Nanobody variants against a Pyrobaculum HEPN domain-containing protein

The target is a HEPN domain-containing protein from Pyrobaculum.

Target sequence: MPPVHPKWLERHVRHMEEALRGAERGDAQWACYNAYVAVRALLMGLQGYDPYAPLPLLTALPSLVKKVVGNPAEGVLECAYCLERRLHDPDAVKCVKCADVISQALFPASTQWAR

Starting nanobody, numbered sequentially rather than by an antibody scheme: QVQLVESGGGLVQPGGSLRLSCAASGFTFSSITIRNMGWFRQAPGQGLEAVAAITLISGVTYYADSVKGRFTISRDNSKNTLYLQMNSLRAEDTAVYYCAAARGPALTLPKYYDYWGQGTLVTVSS

Co-folded model of the target and the binder:
């Protein structure tokens, strides 16, 4: 996979930090929104999108994960469905955990680690 | 201000064991600042190699193939300390070992780690 543009990684980190802050204060809607955006930032970066160009139309998160990963593990795909659903039925702990599961799966250690 | 301080390195014979510790300050493992921690090593004249990593949200671990079954990464949130238990040590494990912390996902790539300790030397020699 091509390297992620640093701006996309920065956006991911910033939004995950906001998601965690929302979870700490009990703001499940803020937590889930930011967790969702954080995962999308990584997926945009892995596809090589220009972080300074207009954003493309949004694809549903499970479809985007399948496109980027190809054959995602069942648990990763379940997290994508969960994170999409929790935009409308927030659960801060689940959103943060699901975003972390997806994010970690996008960088398989065996393919990037020797560098 | 984030600081990582390694300890526990030293001279050990092949087949021996060591436990490395990494004391963290300026954040807590339950805080919102750090997503991943890991151990990296650098042998003389070689590049930096990831050894083991752990995700702080879920506790998922990763190991280099060369250390699987011999090394165990763990953490103690109450002591804010990361550990690396190294068993069945071999001469090729000789290196300076670094503790590192990342704000992003479980990246085993050194360039994604934001904070680094000073290193602790492990020498495996007869």
């Amino acid at each position: 996979m091509p390297p992620v543009h640093p701006k996309w990684l920065e956006r991911h980190v910033r939004h995950m930090e906001e998601a965690l802050r929302g979870a700490e204060r009990g703001d499940a809607q803020w937590a889930c929104y930011n967790a969702y955006v954080a995962v999308r930032a990584l997926l945009m970066g892995l596809q090589g999108y220009d972080p300074y160009a207009p954003l493309p139309l949004l694809t549903a998160l499970p479809s985007l994960v399948k496109k980027v990963v190809g054959n995602p593990a069942e648990g990763v795909l379940e997290c994508a469905y969960c994170l999409e659903r929790r935009l409308h039925d927030p659960d801060a702990v689940k959103c943060v955990k699901c975003a972390d599961v997806i994010s970690q799966a996008l960088f398989p250690a065996s393919t990037q680690w020797a560098r | 201000q984030v600081q990582l301080v390694e300890s526990g390195g030293g001279l050990v014979q092949p087949g021996g064991s060591l436990r490395l510790s990494c004391a963290a300050s300026g954040f807590t493992f339950s805080s919102i600042t750090i997503r991943n921690m890991g151990w990296f090593r650098q042998a003389p004249g070689q590049g930096l190699e990831a050894v083991a990593a752990i995700t702080l949200i879920s506790g998922v671990t990763y190991y280099a193939d060369s250390v699987k079954g011999r090394f165990t990464i763990s953490r103690d949130n109450s002591k804010n300390t990361l550990y690396l238990q190294m068993n069945s040590l071999r001469a090729e494990d000789t290196a300076v070992y670094y503790c590192a912390a990342a704000r992003g996902p479980a990246l085993t790539l050194p360039k994604y780690y934001d904070y680094w300790g000073q290193g602790t030397l492990v020498t495996v020699s007869s």

All structures and binding effects here are computed, and experiments might show otherwise.

The first trial, Ile32→Phe + Asn36→Leu in the binder's CDR1, is predicted to be severely damaging. In the starting design, which remains the incumbent, Ile32 rests against target Leu20 and Arg21, and Asn36 hydrogen-bonds to target Gln104. Leucine cannot make that bond and phenylalanine may be too bulky, but the variant has no reliable pose to confirm either explanation.

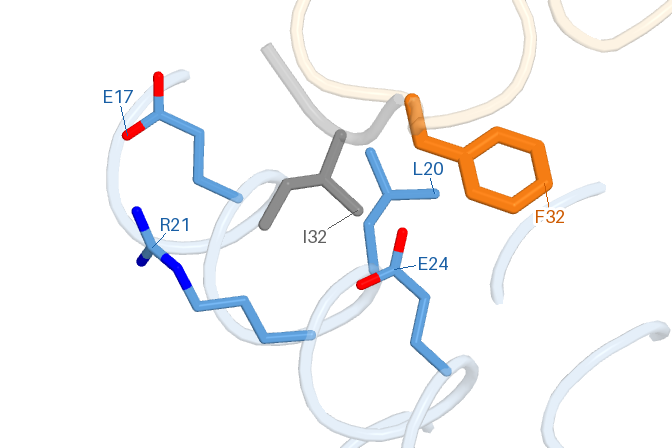
Ile32→Phe overlaid on the earlier pose near target Leu20 and Arg21, with the old side chain gray, the new orange and target residues blue. Dashes in these pictures mark polar contacts in a single prediction; the text follows the consensus of the predictions, so the two can differ.

With Ser58→Val + Leu107→Asp, predicted affinity is lower. In CDR2, valine lacks the hydroxyl through which Ser58 bonds to target Asp100. In CDR3, Asp107 meets target Phe107, which leucine only grazed. Either the lost bond or a charge beside an aromatic ring could outweigh the packing gained elsewhere.

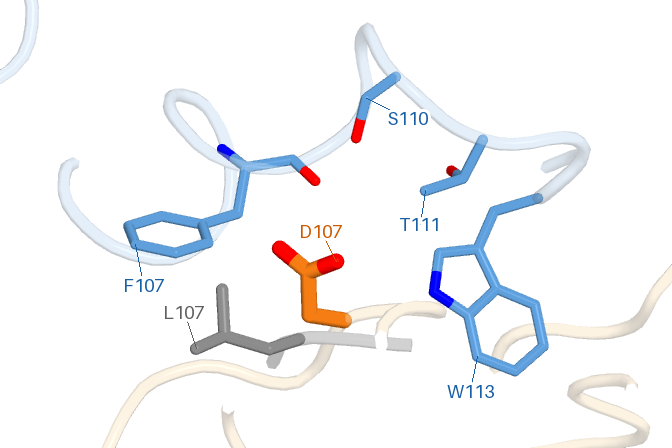
Leu107→Asp near target Phe107 and Trp113.

Ile32→Tyr + Asn36→Ser + Pro105→Ser lowers predicted affinity sharply. Pro105 in CDR3 normally nestles against target His12, Ser103, Gln104 and Phe107, and serine would offer less nonpolar surface and less rigidity. The variant cannot be placed with confidence, and the CDR1 changes may share the blame.

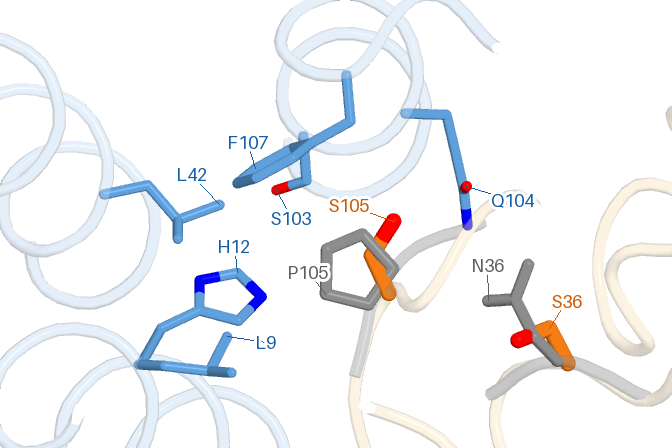
Pro105→Ser and Asn36→Ser overlaid on the earlier pose near target His12, Gln104 and Phe107.

Ile32→Tyr + Pro105→Gly is also predicted to be highly damaging. No dependable pose emerges even with Asn36 intact. Glycine may loosen CDR3 while removing the proline's packing, or tyrosine may fit poorly beside target Leu20 and Arg21.

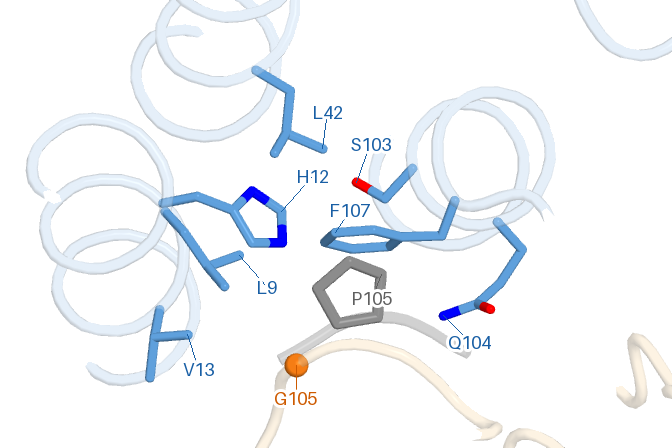
Pro105→Gly near target His12, Ser103, Gln104 and Phe107.

Asn36→Ser + Gly104→Val + Lys111→Gln is predicted to be advantageous, and all three changes enter the incumbent. In CDR3, Gly104 only brushed target Val13, whereas Val104 lies against target Phe107. Ser36 gives up the bond to target Gln104, and Gln111 makes no lasting contact where lysine had scarcely reached target Pro3. The added hydrophobic packing is the likeliest benefit, although no variant isolates it.

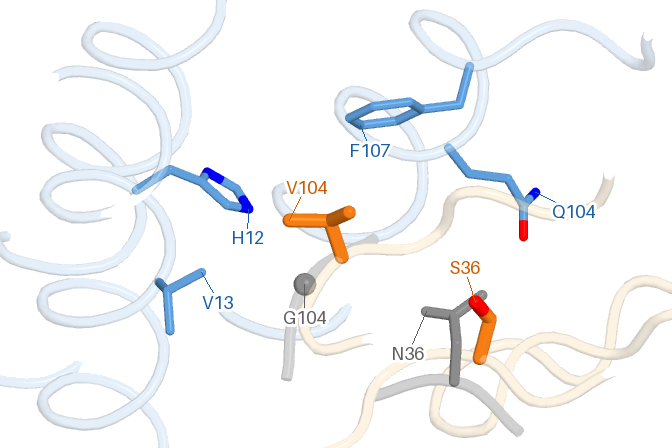
Gly104→Val and Asn36→Ser near target Val13, Gln104 and Phe107.

With Arg35→Val + Ser58→Thr + Pro105→Ser, predicted affinity falls far below the incumbent's. Arg35 in CDR1 forms a salt bridge with target Asp100, hydrogen-bonds to target His12 and lies along target Met16. Valine can supply neither polar interaction. The other changes also disturb contacting residues, and without a credible pose their shares are unknown.

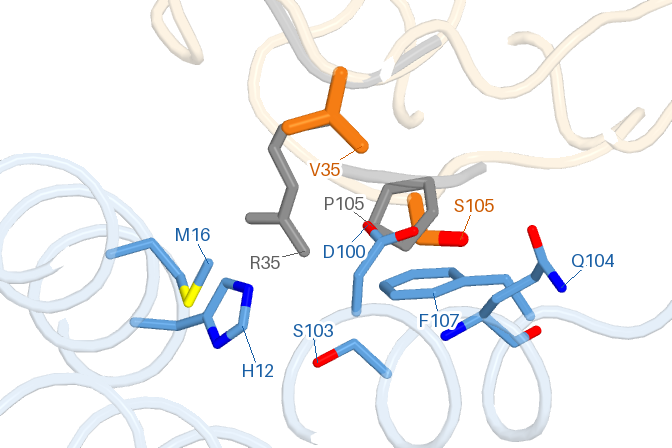
Pro105→Ser and Arg35→Val overlaid on the earlier pose near target His12, Asp100 and Phe107.

Ile32→Lys + Tyr62→Leu is predicted to be strongly damaging. The incumbent sets Ile32 against target Leu20, and Tyr62 of CDR2 against target Ala109. A charge at the first contact and a shorter side chain at the second could each weaken nonpolar packing, though the variant's placement is uncertain.

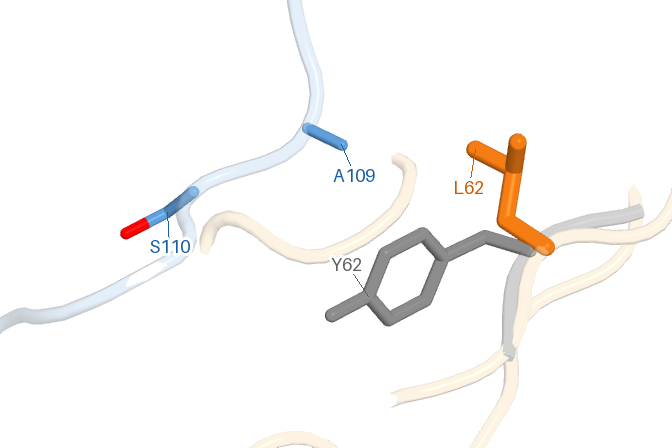
Tyr62→Leu overlaid on the earlier pose near target Ala109 and Ser110.

For Val60→Ile + Thr108→Gly, predicted affinity is higher, and both changes are carried forward. Ile60 in CDR2 touches target Gln104, as valine did. Gly108 in CDR3 surrenders threonine's contact with target Ala109 and its bond to the backbone of target Ser110. The binder shifts, bringing Ser58 closer against target Asp100 and Ala106 against target Phe107, while other CDR3 contacts lapse. Glycine's flexibility may permit better seating, but the contacts alone do not explain the gain.

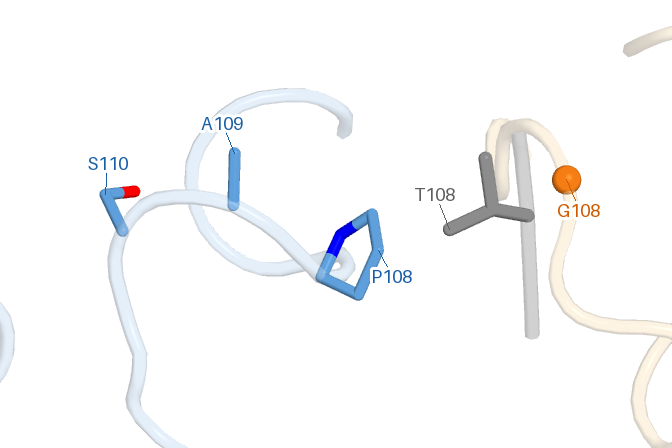
Thr108→Gly near target Pro108, Ala109 and Ser110.

Thr55→Ser + Ser58→Thr, both in CDR2, gives much lower predicted affinity. Ser55 trades packing against target Gln104 for a hydrogen bond to target Asp100. Thr58 still bonds to that aspartate and also touches target Lys97, but the backbone hydrogen bond seen with Ser58 disappears. The extra methyl group may keep the loop from settling around the carboxylate.

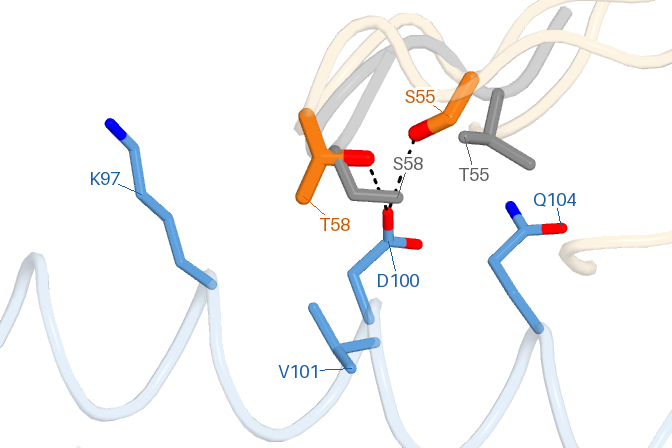
Ser58→Thr and Thr55→Ser near target Lys97, Asp100 and Gln104.

Thr55→Ser + Ile60→Val is predicted to be advantageous and yields the new incumbent. Ser55 bonds to target Asp100 while retaining contact with target Gln104, and the restored Val60 turns to target Val101. Elsewhere, Ile32 regains target Leu20 and Arg21, and Ser36 bonds to target Gln104. Since the preceding trial also contains Ser55, Thr58 is the probable liability there, although position 60 differs too.

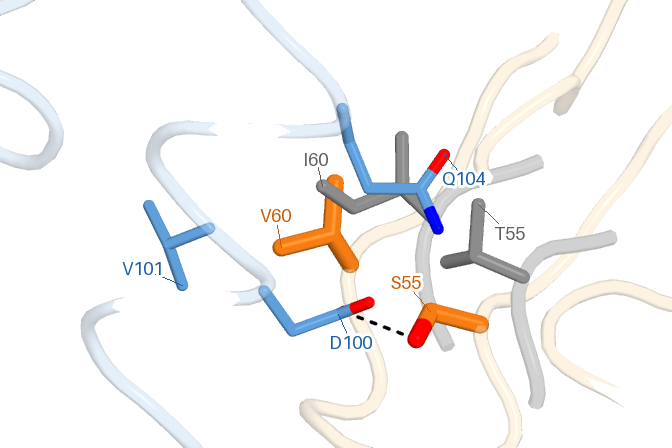
Thr55→Ser and Ile60→Val near target Asp100, Val101 and Gln104.

Arg35→Leu + Val60→Ile brings a large drop in predicted affinity, and no trustworthy pose is found. An earlier incumbent accommodated Ile60, so suspicion falls on position 35. Leucine might still cover target Met16, but it cannot replace arginine's bonds to target Asp100 and His12.

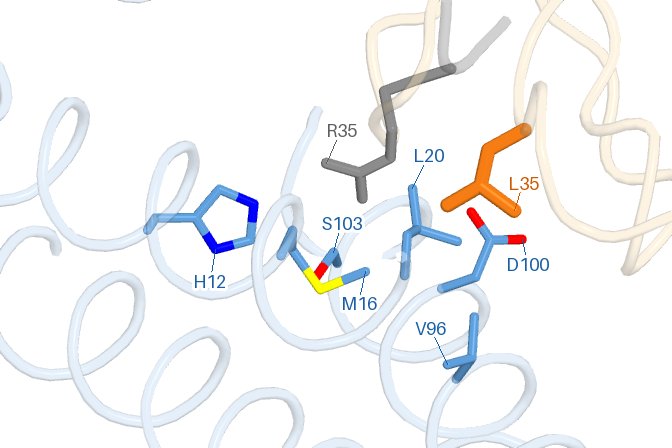
Arg35→Leu near target His12, Met16 and Asp100.

Ile32→Tyr + Ser58→Thr is predicted to be very damaging. Tyr32 keeps target Leu20 but loses target Arg21, while Thr58 hardly reaches target Asp100 and makes none of serine's hydrogen bonds. The pose shifts, separating Ser36 and Ser55 from target Gln104. This again suggests that position 58 has little room for branching, though tyrosine may contribute.

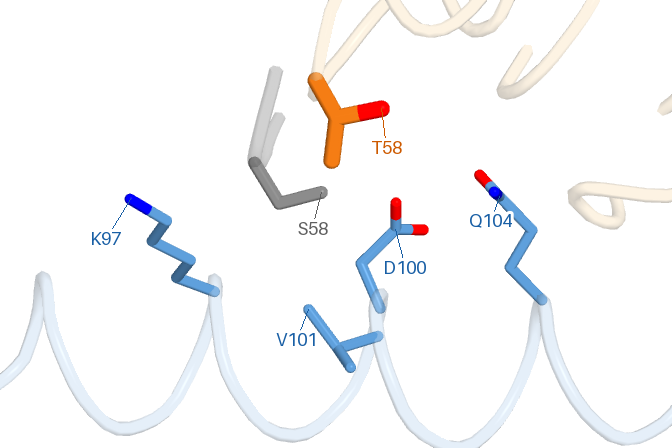
Ser58→Thr near target Asp100 and Gln104.

With Thr33→Ile + Val60→Pro + Tyr112→Gln, predicted affinity is far lower. Thr33 in CDR1 only skims target Glu17, but Tyr112 in CDR3 lies against target Phe107 and Trp113 and bonds to the backbone of target Thr111. Glutamine would forfeit that aromatic packing, and proline could distort CDR2. Both are inferences, as the binding mode is unresolved.

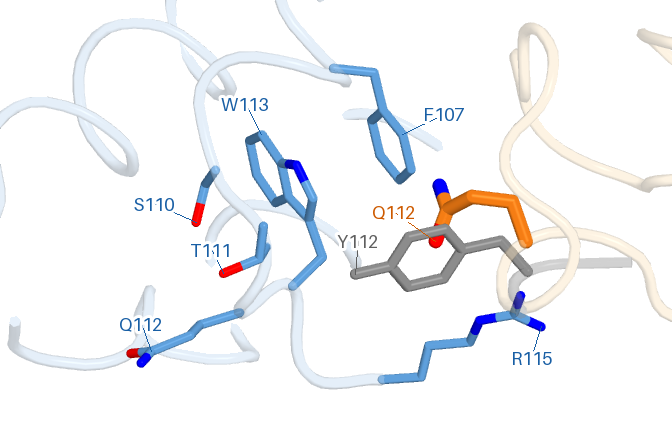
Tyr112→Gln overlaid on the earlier pose near target Phe107, Thr111 and Trp113.

Ile57→Val + Val60→Glu + Leu109→Val is predicted to be severely damaging. In CDR2, the shorter Val57 loses target Leu20, and Glu60 exchanges target Val101 for a salt bridge with target Lys97. In CDR3, Val109 keeps target Pro108 but leaves target Phe107 for target Ala109. The binder moves, and the new charge pair apparently cannot repay the lost hydrophobic contacts.

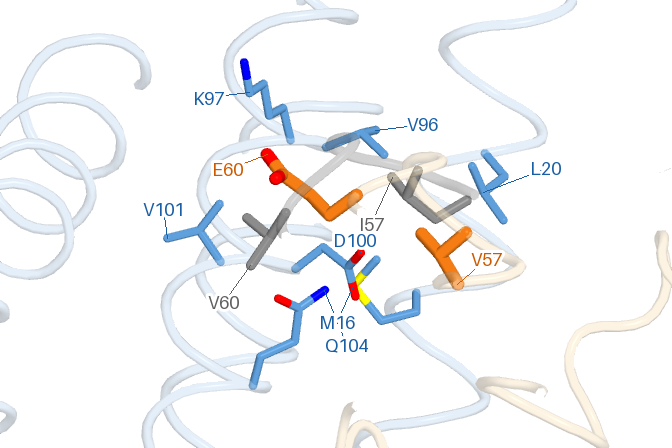
Ile57→Val and Val60→Glu near target Leu20, Lys97 and Val101.

For Ser58→Arg + Pro105→Ala + Leu107→Val, predicted affinity is much lower. Arginine is probably too long to reproduce the close hydrogen bonds between Ser58 and target Asp100. In CDR3, alanine would thin the proline's packing against target Ser103, Gln104 and Phe107, and valine may fall short of target Gln104, which Leu107 reaches in the incumbent. The variant has no convincing pose, so the cause remains open.

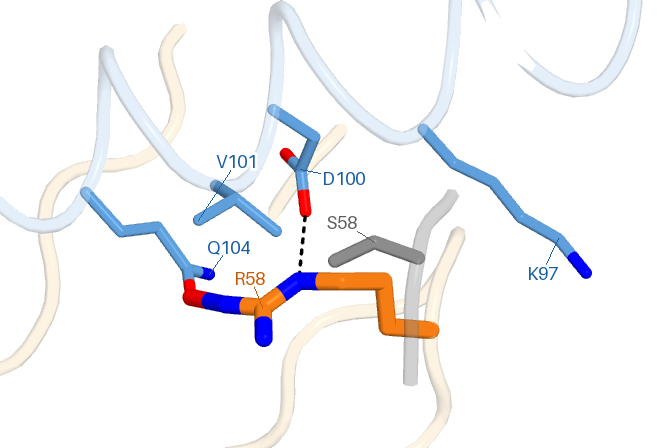
Ser58→Arg near target Lys97, Asp100, Val101 and Gln104.

Ser55→Arg + Ile57→Thr greatly lowers predicted affinity. Arg55 abandons target Asp100 and bonds to the backbone of target Gln104 and Phe107. Thr57 bonds to target Asp100 and Gln104 but loses target Leu20. These bonds belong to a different pose, suggesting that a long side chain at 55 or a smaller, polar one at 57 disrupts the incumbent's fit.

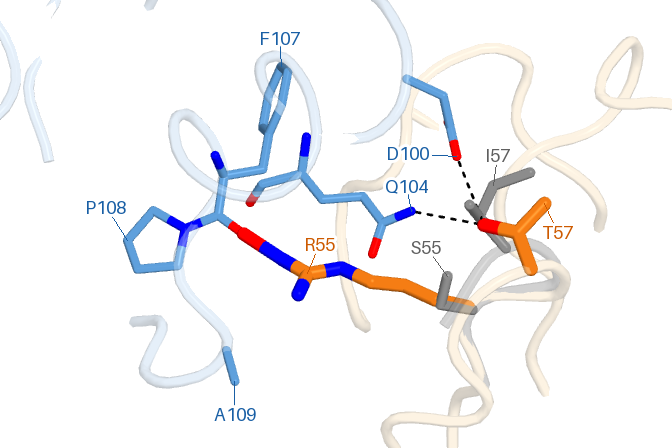
Ser55→Arg and Ile57→Thr near target Asp100, Gln104 and Phe107, with the old binder overlaid on the new pose.

The best design overall is the incumbent from the tenth trial, which differs from the start by Asn36→Ser + Thr55→Ser + Gly104→Val + Thr108→Gly + Lys111→Gln. Its predicted affinity is far higher than the starting design's, and its interface is modelled with confidence.

Final nanobody: QVQLVESGGGLVQPGGSLRLSCAASGFTFSSITIRSMGWFRQAPGQGLEAVAAISLISGVTYYADSVKGRFTISRDNSKNTLYLQMNSLRAEDTAVYYCAAARVPALGLPQYYDYWGQGTLVTVSS

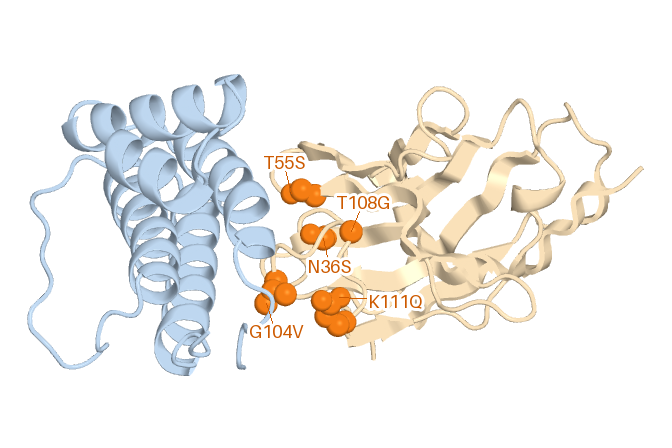
The whole final complex, with the target pale blue, the binder pale orange and the side chains that differ from the start as orange spheres.

The predictions favor a binder that surrounds target Asp100 with polar partners: arginine at 35 for the salt bridge, and small, unbranched serines at 55 and 58 for hydrogen bonds, with Ser36 bonding to target Gln104 nearby. Around this centre they favor aliphatic side chains, with Ile32 and Ile57 against target Leu20 and Val60 against target Val101. Target Phe107 is a second focus, covered by the binder's Val104, Pro105, Leu109 and Tyr112, whose ring also meets target Trp113. Because changes always come in groups, each preference is an inference. The predictions argue against replacing Arg35 or Pro105, putting a branched or long residue at 58, placing an aromatic or charged one at 32, and trading hydrophobic packing for extra polar bonds.